The target is an HTH HARE-type domain-containing protein: MKDKQKRKKERTWAEAARMVLENFSDAPMTPKQILHVIQTKGLKEMSGTAPLACLVTMLHSQVRGDRVKNSIFFKLPGRMSLFTLKVLHSEIGLPSAAGR

The starting binder is an antibody Fv: VH: EVQLVESGGGLVQPGGSLRLSCAASGFTFSDYEMNWVRQAPGKGLEWVGQIEFKAAGYTTHYAESVKGRFTISRDDSKNSLYLQMNSLKTEDTAVYYCARSEFGGDGIRYWGQGTTVTVSS VL: DIVMTQTPLSLSVTPGQPASISCKSSQSFLHKSLESLVNWVLQKPGQSPQRLIYEVSKRDSGVPDRFSGSGSGTDFTLKISRVEAEDVGVYYCMQEIYGATFGQGTKLEIK

Folding the sequences together gives this model.
């Protein structure tokens, strides 16, 4: 008899990255740092793939083009390597240009 | 072996234009963020700008000193990075380096040998 | 804009003696992960720059363990425990958080 409340579904890269950024760090992270936490916390299976490349591709797909409006992810300006969640970004003070 | 070879440097008058090229080999060029960094004679290093890789949508970023005058582009089918320099100023005189950032966010690691741009009357 | 200020700008060291180079950022970084993007670069005479230290304290492949990096907040340090003749050149700290900016460079010489 199957438990209808239990879903047999592998966690996606996006779900794993969200869990890292939401629960295991309160700061922007590089894909390499995110992957390290995914691996050490067992948040996603690593079998048979190039996990860093998969994570990098997913993160960038979420922060460009039409996806930007509906994505939970945010990439810090001026550098492609730092990612956070949109909800967390509003709490980050950036040393941006004061005046012109 | 990662190799970056710049070319296209030369002498140009103020207000002129010049296009630099960087030929890349030894890695999957389309997977890497690429940078231009310059060094004026007797001076330190100055980052000029970057272009993100294919999966990141080729987005460009520039130092304020060159914004609006310089354009970074790439042609992944030719493993080539370009720098189009317009409205050149004497302070743009420098050795220009092509540089590759590491995959996954570790920053600039590999540097070319540089090409010299001289802007003078 | 973030200014990276190095001290000293020139350093003359007897072989076998330690050296220390300071780098200060003009603004504090707000989160620990932003600090991890401070790198150290060496440009030897007549050569292109080469990375020595990334993420504040990690040595690049082939960099001897006599090189060490440390720091947090606005203050970062590169140390060489025993300077050798091959260590001559100009050392730059850099940040890559808001674009990329380099310190002014520290010229290391052997006396």
């Amino acid at each position: 008899m199957k438990d209808k409340q239990k879903r047999k579904k592998e966690r996606t890269w996006a779900e794993a990255a969200r869990m890292v950024l939401e629960n295991f760090s309160d700061a922007p992270m590089t894909p390499k740092q995110i992957l390290h936490v995914i691996q050490t916390k067992g948040l996603k299976e690593m079998s048979g793939t190039a996990p860093l490349a998969c994570l990098v591709t997913m993160l960038h797909s979420q922060v460009r083009g039409d996806r930007v409006k509906n994505s939970i992810f945010f990439k810090l300006p001026g550098r492609m390597s730092l990612f956070t969640l949109k909800v967390l970004h509003s709490e980050i003070g950036l040393p941006s240009a004061a005046g012109r | 072996e990662v190799q970056l070879v710049e070319s296209g440097g030369g002498l140009v008058q103020p207000g002129g234009s010049l296009r630099l090229s960087c030929a890349a080999s030894g890695f999957t060029f389309s997977d890497y963020e690429m940078n231009w960094v310059r060094q004026a004679p007797g001076k330190g290093l100055e980052w000029v700008g970057q272009i993100e890789f294919k999966a990141a949508g080729y987005t460009t970023h520039y130092a304020e000193s060159v914004k609006g005058r310089f354009t970074i582009s790439r042609d992944d089918s030719k493993n080539s990075l370009y720098l189009q320099m317009n409205s050149l100023k004497t302070e743009d005189t420098a050795v220009y380096y092509c540089a590759r950032s590491e995959f996954g966010g570790d920053g600039i690691r590999y540097w070319g040998q540089g090409t010299t741009v001289t802007v003078s009357s | 804009d973030i200014v990276m200020t190095q001290t000293p700008l020139s350093l003359s060291v007897t072989p076998g003696q330690p050296a220390s180079i300071s780098c200060k950022s003009s603004q504090s970084f707000l989160h620990k992960s932003l600090e991890s993007l401070v790198n150290w670069v060496l440009q030897k005479p007549g050569q292109s720059p080469q990375r020595l230290i990334y993420e504040v304290s990690k040595r690049d492949s082939g960099v001897p363990d006599r090189f060490s990096g440390s720091g947090s907040g606005t203050d970062f340090t590169l140390k060489i425990s025993r300077v050798e003749a091959e260590d001559v050149g100009v050392y730059y700290c850099m940040q890559e958080i808001y674009g990329a900016t380099f310190g002014q460079g520290t010229k290391l010489e052997i006396k």

Binder residues carry H: or L: for heavy or light chain, and target residues have no prefix. Numbering is sequential along each chain. All structures and outcomes here are predicted, and none is measured.

The site spans helices and loops. H:Phe53 and H:Phe103 cover a helical patch of Leu52, Ala53, Val56 and His60, while H:Asp106 and H:Glu52 pair with Lys32 and Lys75. CDR-L1 lies along Ala27, Pro28 and Gln33, and CDR-L3 meets the loop bearing Arg79. This binder is our first working design.

Compared with the working design, does H:A55Y + H:G104H improve binding? No, predicted binding declines sharply. H:Ala55 in CDR-H2 and H:Gly104 in CDR-H3 ordinarily make backbone hydrogen bonds to Arg64 and Lys32. With rings at both positions, the binder cannot be placed reliably. Crowding is plausible, but either mutation could be responsible.

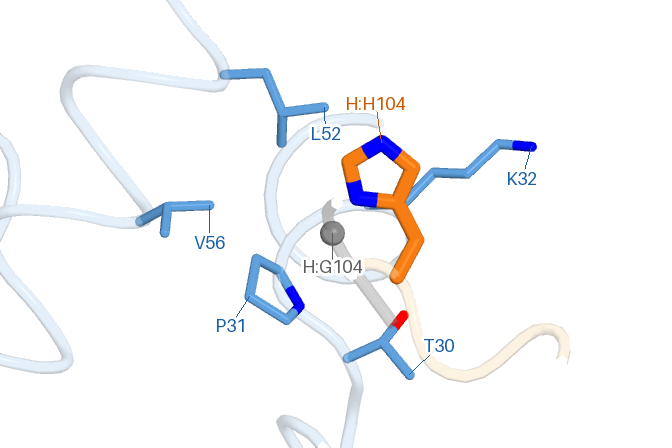
H:G104H is shown near Thr30, Lys32 and Leu52, with the old side chain gray, the new one orange and target residues blue. Here and below, any dashes link polar atoms that lie close in one sampled model; the discussion ignores those that don't recur across predictions.

Which way does affinity move with L:Y98D? In the model it stays about level, so the mutation is left out. This CDR-L3 tyrosine only grazes Leu94, and the aspartate only grazes Arg79, so there seems little to lose or gain.

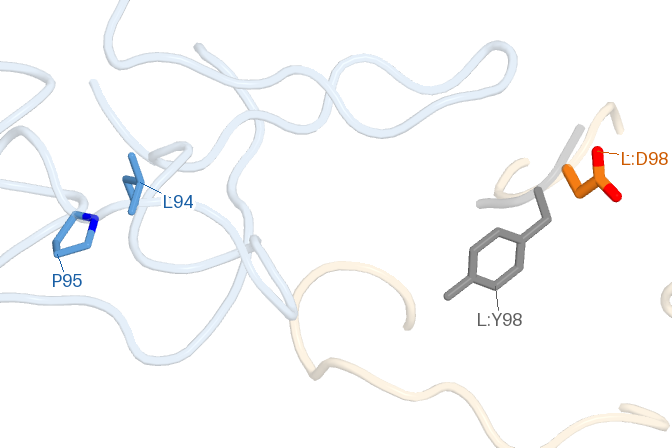
L:Y98D is shown with Leu94 and Pro95.

Does L:K32I + L:E96Y hurt or help? It hurts predicted binding. L:Lys32 in CDR-L1 hardly reaches Ala27, whereas L:Glu96 in CDR-L3 hydrogen-bonds through its backbone to Arg79. Replacing both charges leaves the pose uncertain, so there are no dependable new contacts to separate their effects.

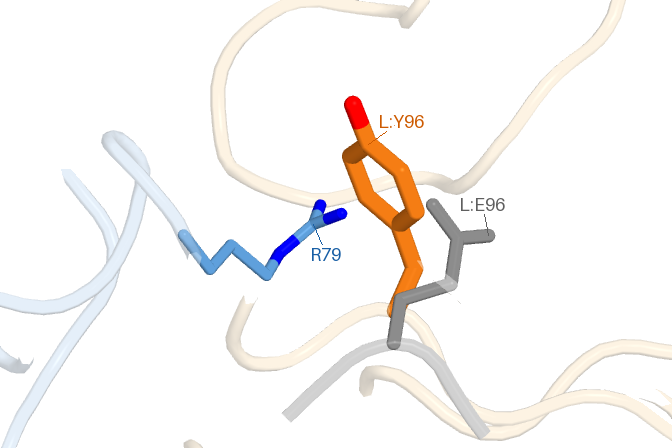
L:E96Y is shown beside Arg79, with the variant laid onto the earlier design's pose.

Does L:H31S do anything to binding at all? Yes, it is predicted to strengthen it, and this becomes the working design. The CDR-L1 histidine rests against Ala27 and Pro28, while serine just brushes Asp26 and Ala27. Lighter contact does not itself explain the gain, though a smaller residue may let the loop settle more comfortably.

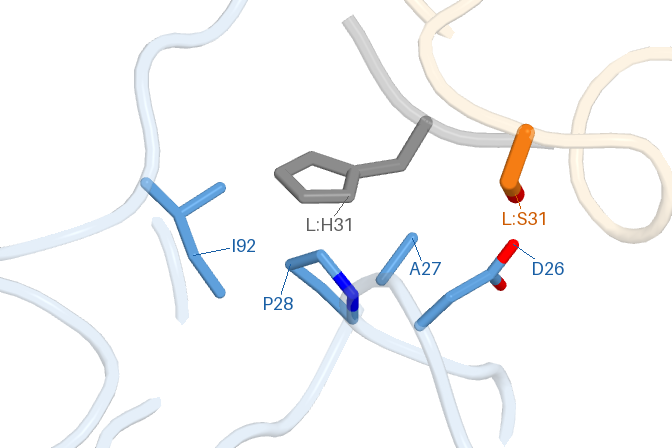
L:H31S is shown with Asp26, Ala27 and Pro28.

Is H:Y32S + H:G104L favourable or unfavourable? Strongly unfavourable, by prediction. H:Tyr32 in CDR-H1 has no lasting target contact, but the H:Gly104 backbone bonds to Thr30 and Lys32. The new design finds no trustworthy pose. Leucine may disturb that close approach, or losing tyrosine may unsettle the binder's own loops.

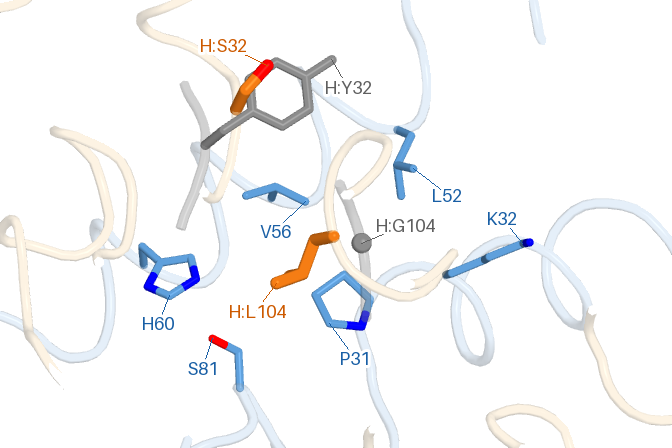
H:Y32S + H:G104L is shown with Pro31, Lys32, Val56 and His60.

Is L:S33G likely to strengthen binding? No, it is expected to weaken it. L:Ser33 in CDR-L1 makes a backbone hydrogen bond to Gln33, but glycine merely skims Pro28 and Gln33. Its flexibility may loosen the loop, and a new bond from H:Ser101 to Arg79 does not compensate.

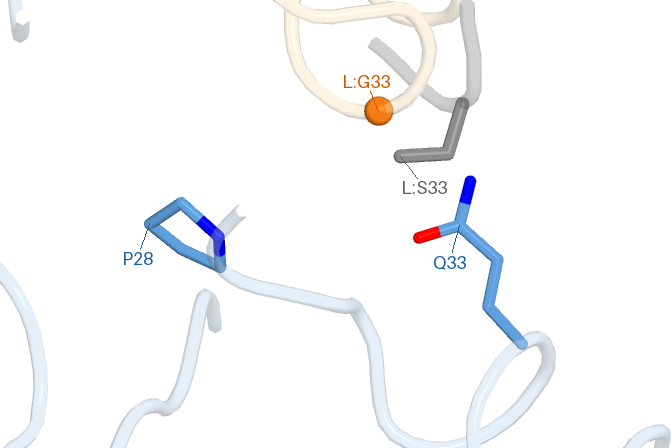
L:S33G is shown with Pro28 and Gln33.

Does H:A56N bind better than the working design? No, computed binding falls steeply. H:Ala56 in CDR-H2 sits against His60, and with asparagine the model cannot settle on a pose. The likely lesson is that a spot suited to a methyl group poorly accommodates a larger, polar amide.

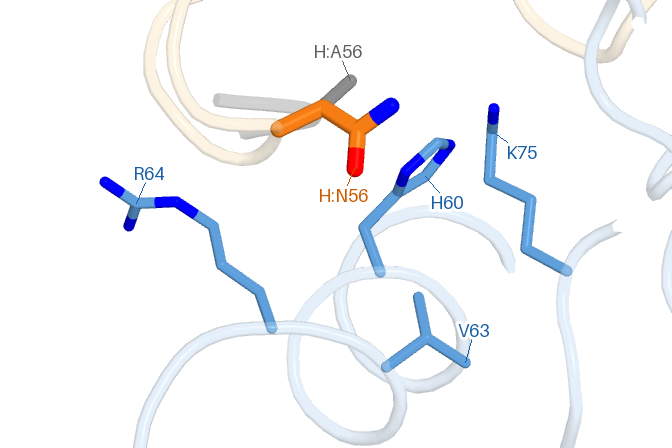
H:A56N is shown with His60, Val63, Arg64 and Lys75.

Where does affinity go with L:Y98R + L:G99T? Upward in the prediction, and both mutations are carried forward. L:Tyr98 leans on Pro95, whereas L:Arg98 forms a backbone-to-backbone hydrogen bond with Arg79. L:Thr99, like the glycine, scarcely meets Arg79. The benefit may come from how the pair positions the CDR-L3 backbone, and neither earns credit alone.

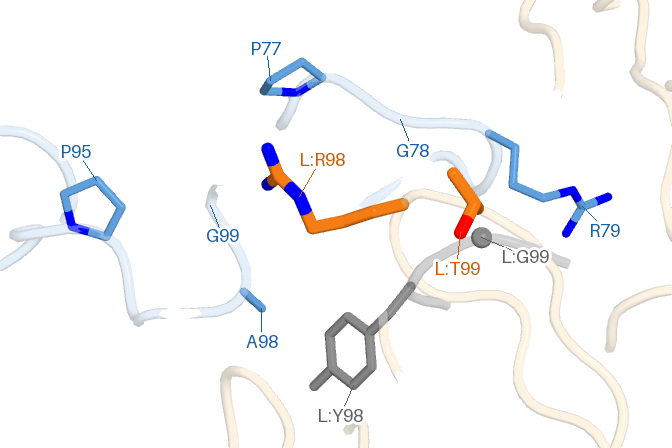
L:Y98R + L:G99T is shown with Gly78, Arg79 and Pro95.

Does L:E96Y alone help or hurt? The model says it hurts. In the working design, L:Glu96 lies against Arg79 and forms a salt bridge with it. Tyrosine still touches Arg79 and offers a backbone hydrogen bond, but the bridge disappears, as does the bond from H:Asn35 to Arg79. Negative charge appears to matter here.

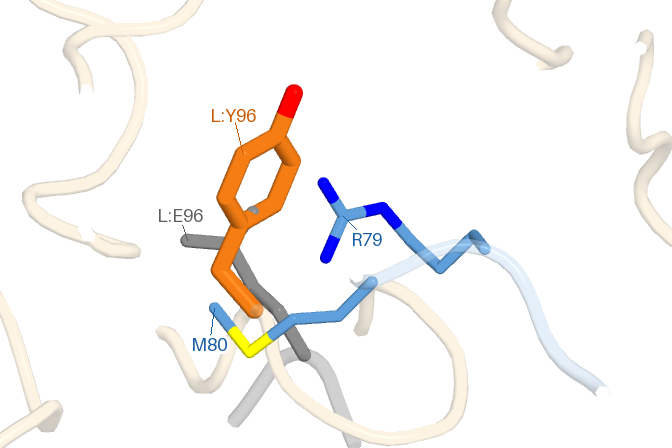
L:E96Y is shown with Arg79 and Met80.

Does L:S33R have any effect? Yes, it weakens predicted binding. Arginine keeps the backbone bond to Gln33, trades serine's bond to the Asp26 backbone for a salt bridge, and presses against Met29 and Gln33. Elsewhere, L:Leu37 gains Met80, but hydrogen bonds from H:Ala55 to Arg64 and L:Ser31 to Pro28 vanish. Accommodating the long side chain may cost more than its contacts repay.

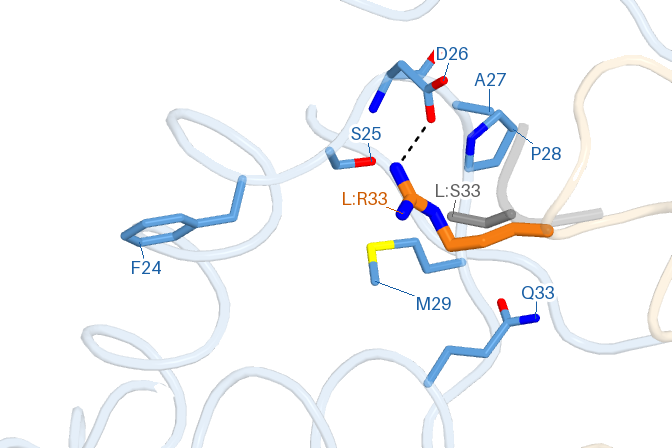
L:S33R is shown with Asp26, Pro28, Met29 and Gln33.

Is H:F103V + H:G104R favourable or unfavourable? Neither; it looks neutral in the model and is not kept. H:Phe103 covers Leu52, Ala53 and Val56. Valine instead meets Lys32 and Leu52, while arginine takes over Ala53 and Val56 without glycine's bonds to Thr30 and Lys32. H:Asp106 loses its Lys32 salt bridge, but CDR-H3 gains backbone bonds to Arg79 and Ser81, so the changes seem to cancel.

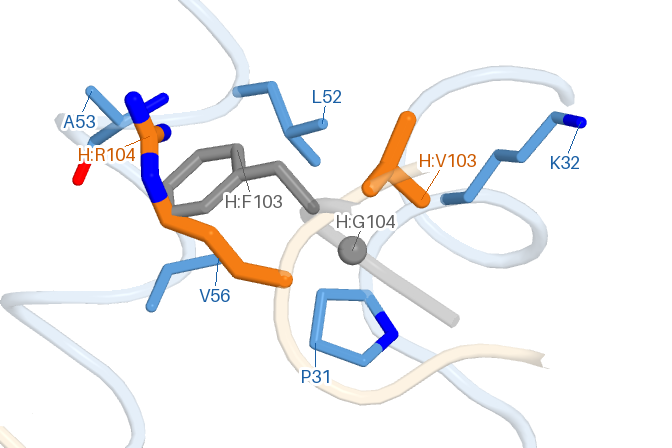
H:F103V + H:G104R is shown with Lys32, Leu52, Ala53 and Val56.

Should we expect L:Q27M to strengthen binding? No, it is predicted to be roughly neutral, and glutamine stays. This CDR-L1 residue has no consistent target partner, while methionine reaches Pro95, Ser96 and Ala97. L:Leu37 gains Met80 too, but L:Leu30 and L:Ser31 lose contacts with Pro28, perhaps offsetting the additions.

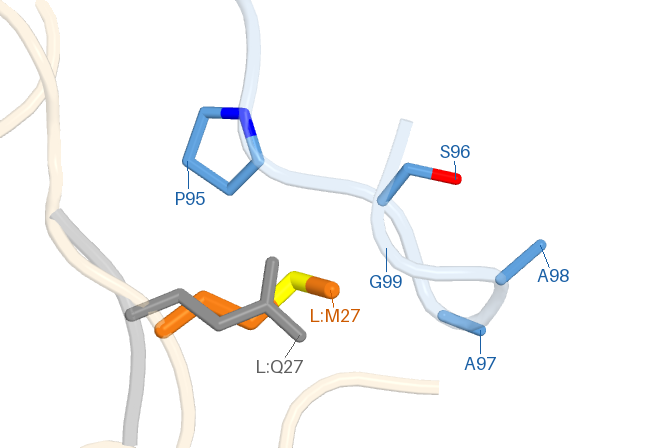
L:Q27M is shown with Pro95, Ser96 and Ala97.

Does H:F53Y + L:S33D improve on the working design? No, modelled binding declines greatly. In CDR-H2, tyrosine retains phenylalanine's contact with Val56 and replaces packing against His60 with a hydrogen bond. L:Asp33 bonds to Ser25 but gives up serine's bonds to Asp26 and Gln33, and sits near the negative Asp26. Repulsion is a reasonable suspect, although the tyrosine may contribute.

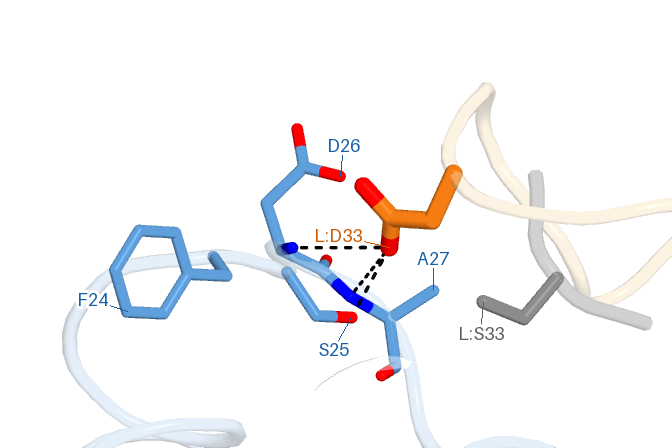
L:S33D is shown near Ser25 and Asp26, with the old binder laid onto the new pose.

In which direction does H:S101D move affinity? Upward, as computed, and it joins the working design. This CDR-H3 serine hydrogen-bonds to Arg79, and aspartate makes that a salt bridge, plausibly a better match for the positive side chain. H:Glu33 switches from Arg79 to Ser81. The light chain also gains contacts with Asp26 and Met80 while losing some with Pro28.

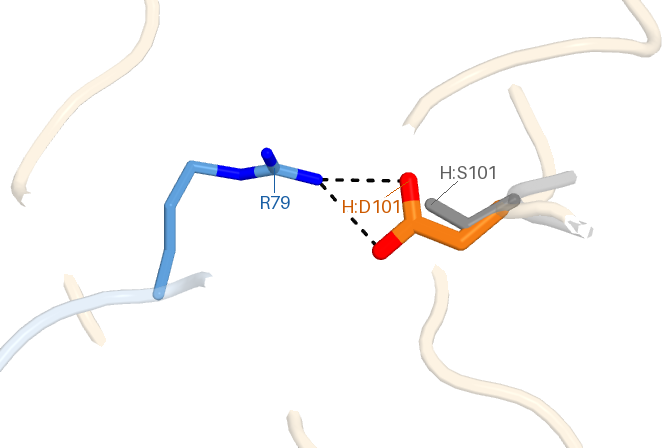
H:S101D is shown with Arg79.

Does H:A55D hurt or help? Neither, according to the prediction, so alanine remains. H:Ala55 now only brushes His60 and Arg64. Aspartate hydrogen-bonds to Thr57 and, through its backbone, to Arg64, while L:Lys32 loses its bond to Asp26. That loss, or the cost of stripping water from a charge, may balance the gains.

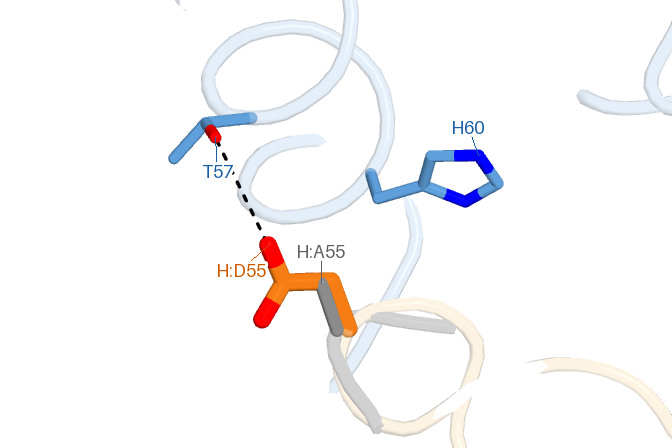
H:A55D is shown with Thr57 and His60.

Does H:F103P + H:G105D change binding at all? Yes, it is predicted to weaken it. Proline gives up phenylalanine's coverage of Leu52, Ala53 and Val56 for glancing contact with Lys32 and Leu52. Where H:Gly105 hardly meets Thr30, aspartate lies against Thr30, Pro31, Met80 and Ser81 and bonds to the Ser81 backbone. Those additions may not repay the lost hydrophobic packing, and the L:Lys32 bond to Asp26 also goes.

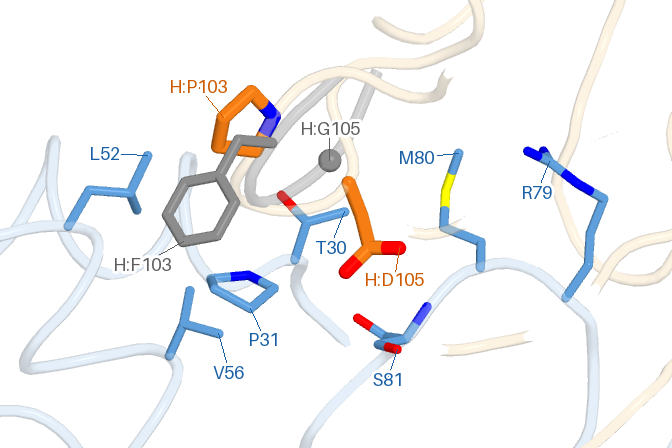
H:F103P + H:G105D is shown with Thr30, Leu52, Val56 and Ser81.

The best design overall carries H:S101D + L:H31S + L:Y98R + L:G99T and is predicted to bind far better than the start: VH: EVQLVESGGGLVQPGGSLRLSCAASGFTFSDYEMNWVRQAPGKGLEWVGQIEFKAAGYTTHYAESVKGRFTISRDDSKNSLYLQMNSLKTEDTAVYYCARDEFGGDGIRYWGQGTTVTVSS VL: DIVMTQTPLSLSVTPGQPASISCKSSQSFLSKSLESLVNWVLQKPGQSPQRLIYEVSKRDSGVPDRFSGSGSGTDFTLKISRVEAEDVGVYYCMQEIRTATFGQGTKLEIK

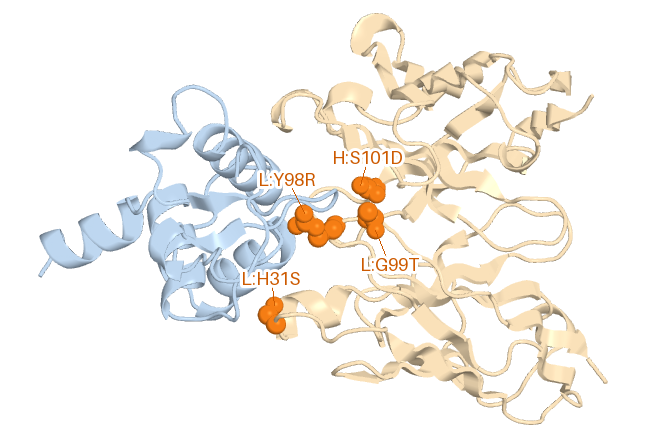
The final complex has the target in pale blue, the binder in pale orange and the side chains that differ from the start as orange spheres.

The predictions favour a binder that surrounds Arg79, with acidic side chains at H:101 and L:96 and backbone hydrogen bonds from CDR-L3, where L:Arg98 and L:Thr99 help as a pair. Further acids meet the target's lysines: H:Glu52 at Lys75, and H:Asp106 and L:Glu55 at Lys32. On the helical patch, they favour the nonpolar cover of H:Phe53 and H:Phe103, with a small alanine at H:56. Near Asp26 and Gln33, they prefer small, polar serines at L:31 and L:33.

The same predictions argue against asparagine at H:56, tyrosine at L:96, and glycine, arginine or probably aspartate at L:33. Glycine is the safer choice at H:104, since two paired designs that enlarge it fare very poorly, although arginine is tolerated alongside H:Val103. Extra contacts alone are a poor guide, so weigh each against what it displaces elsewhere in the interface.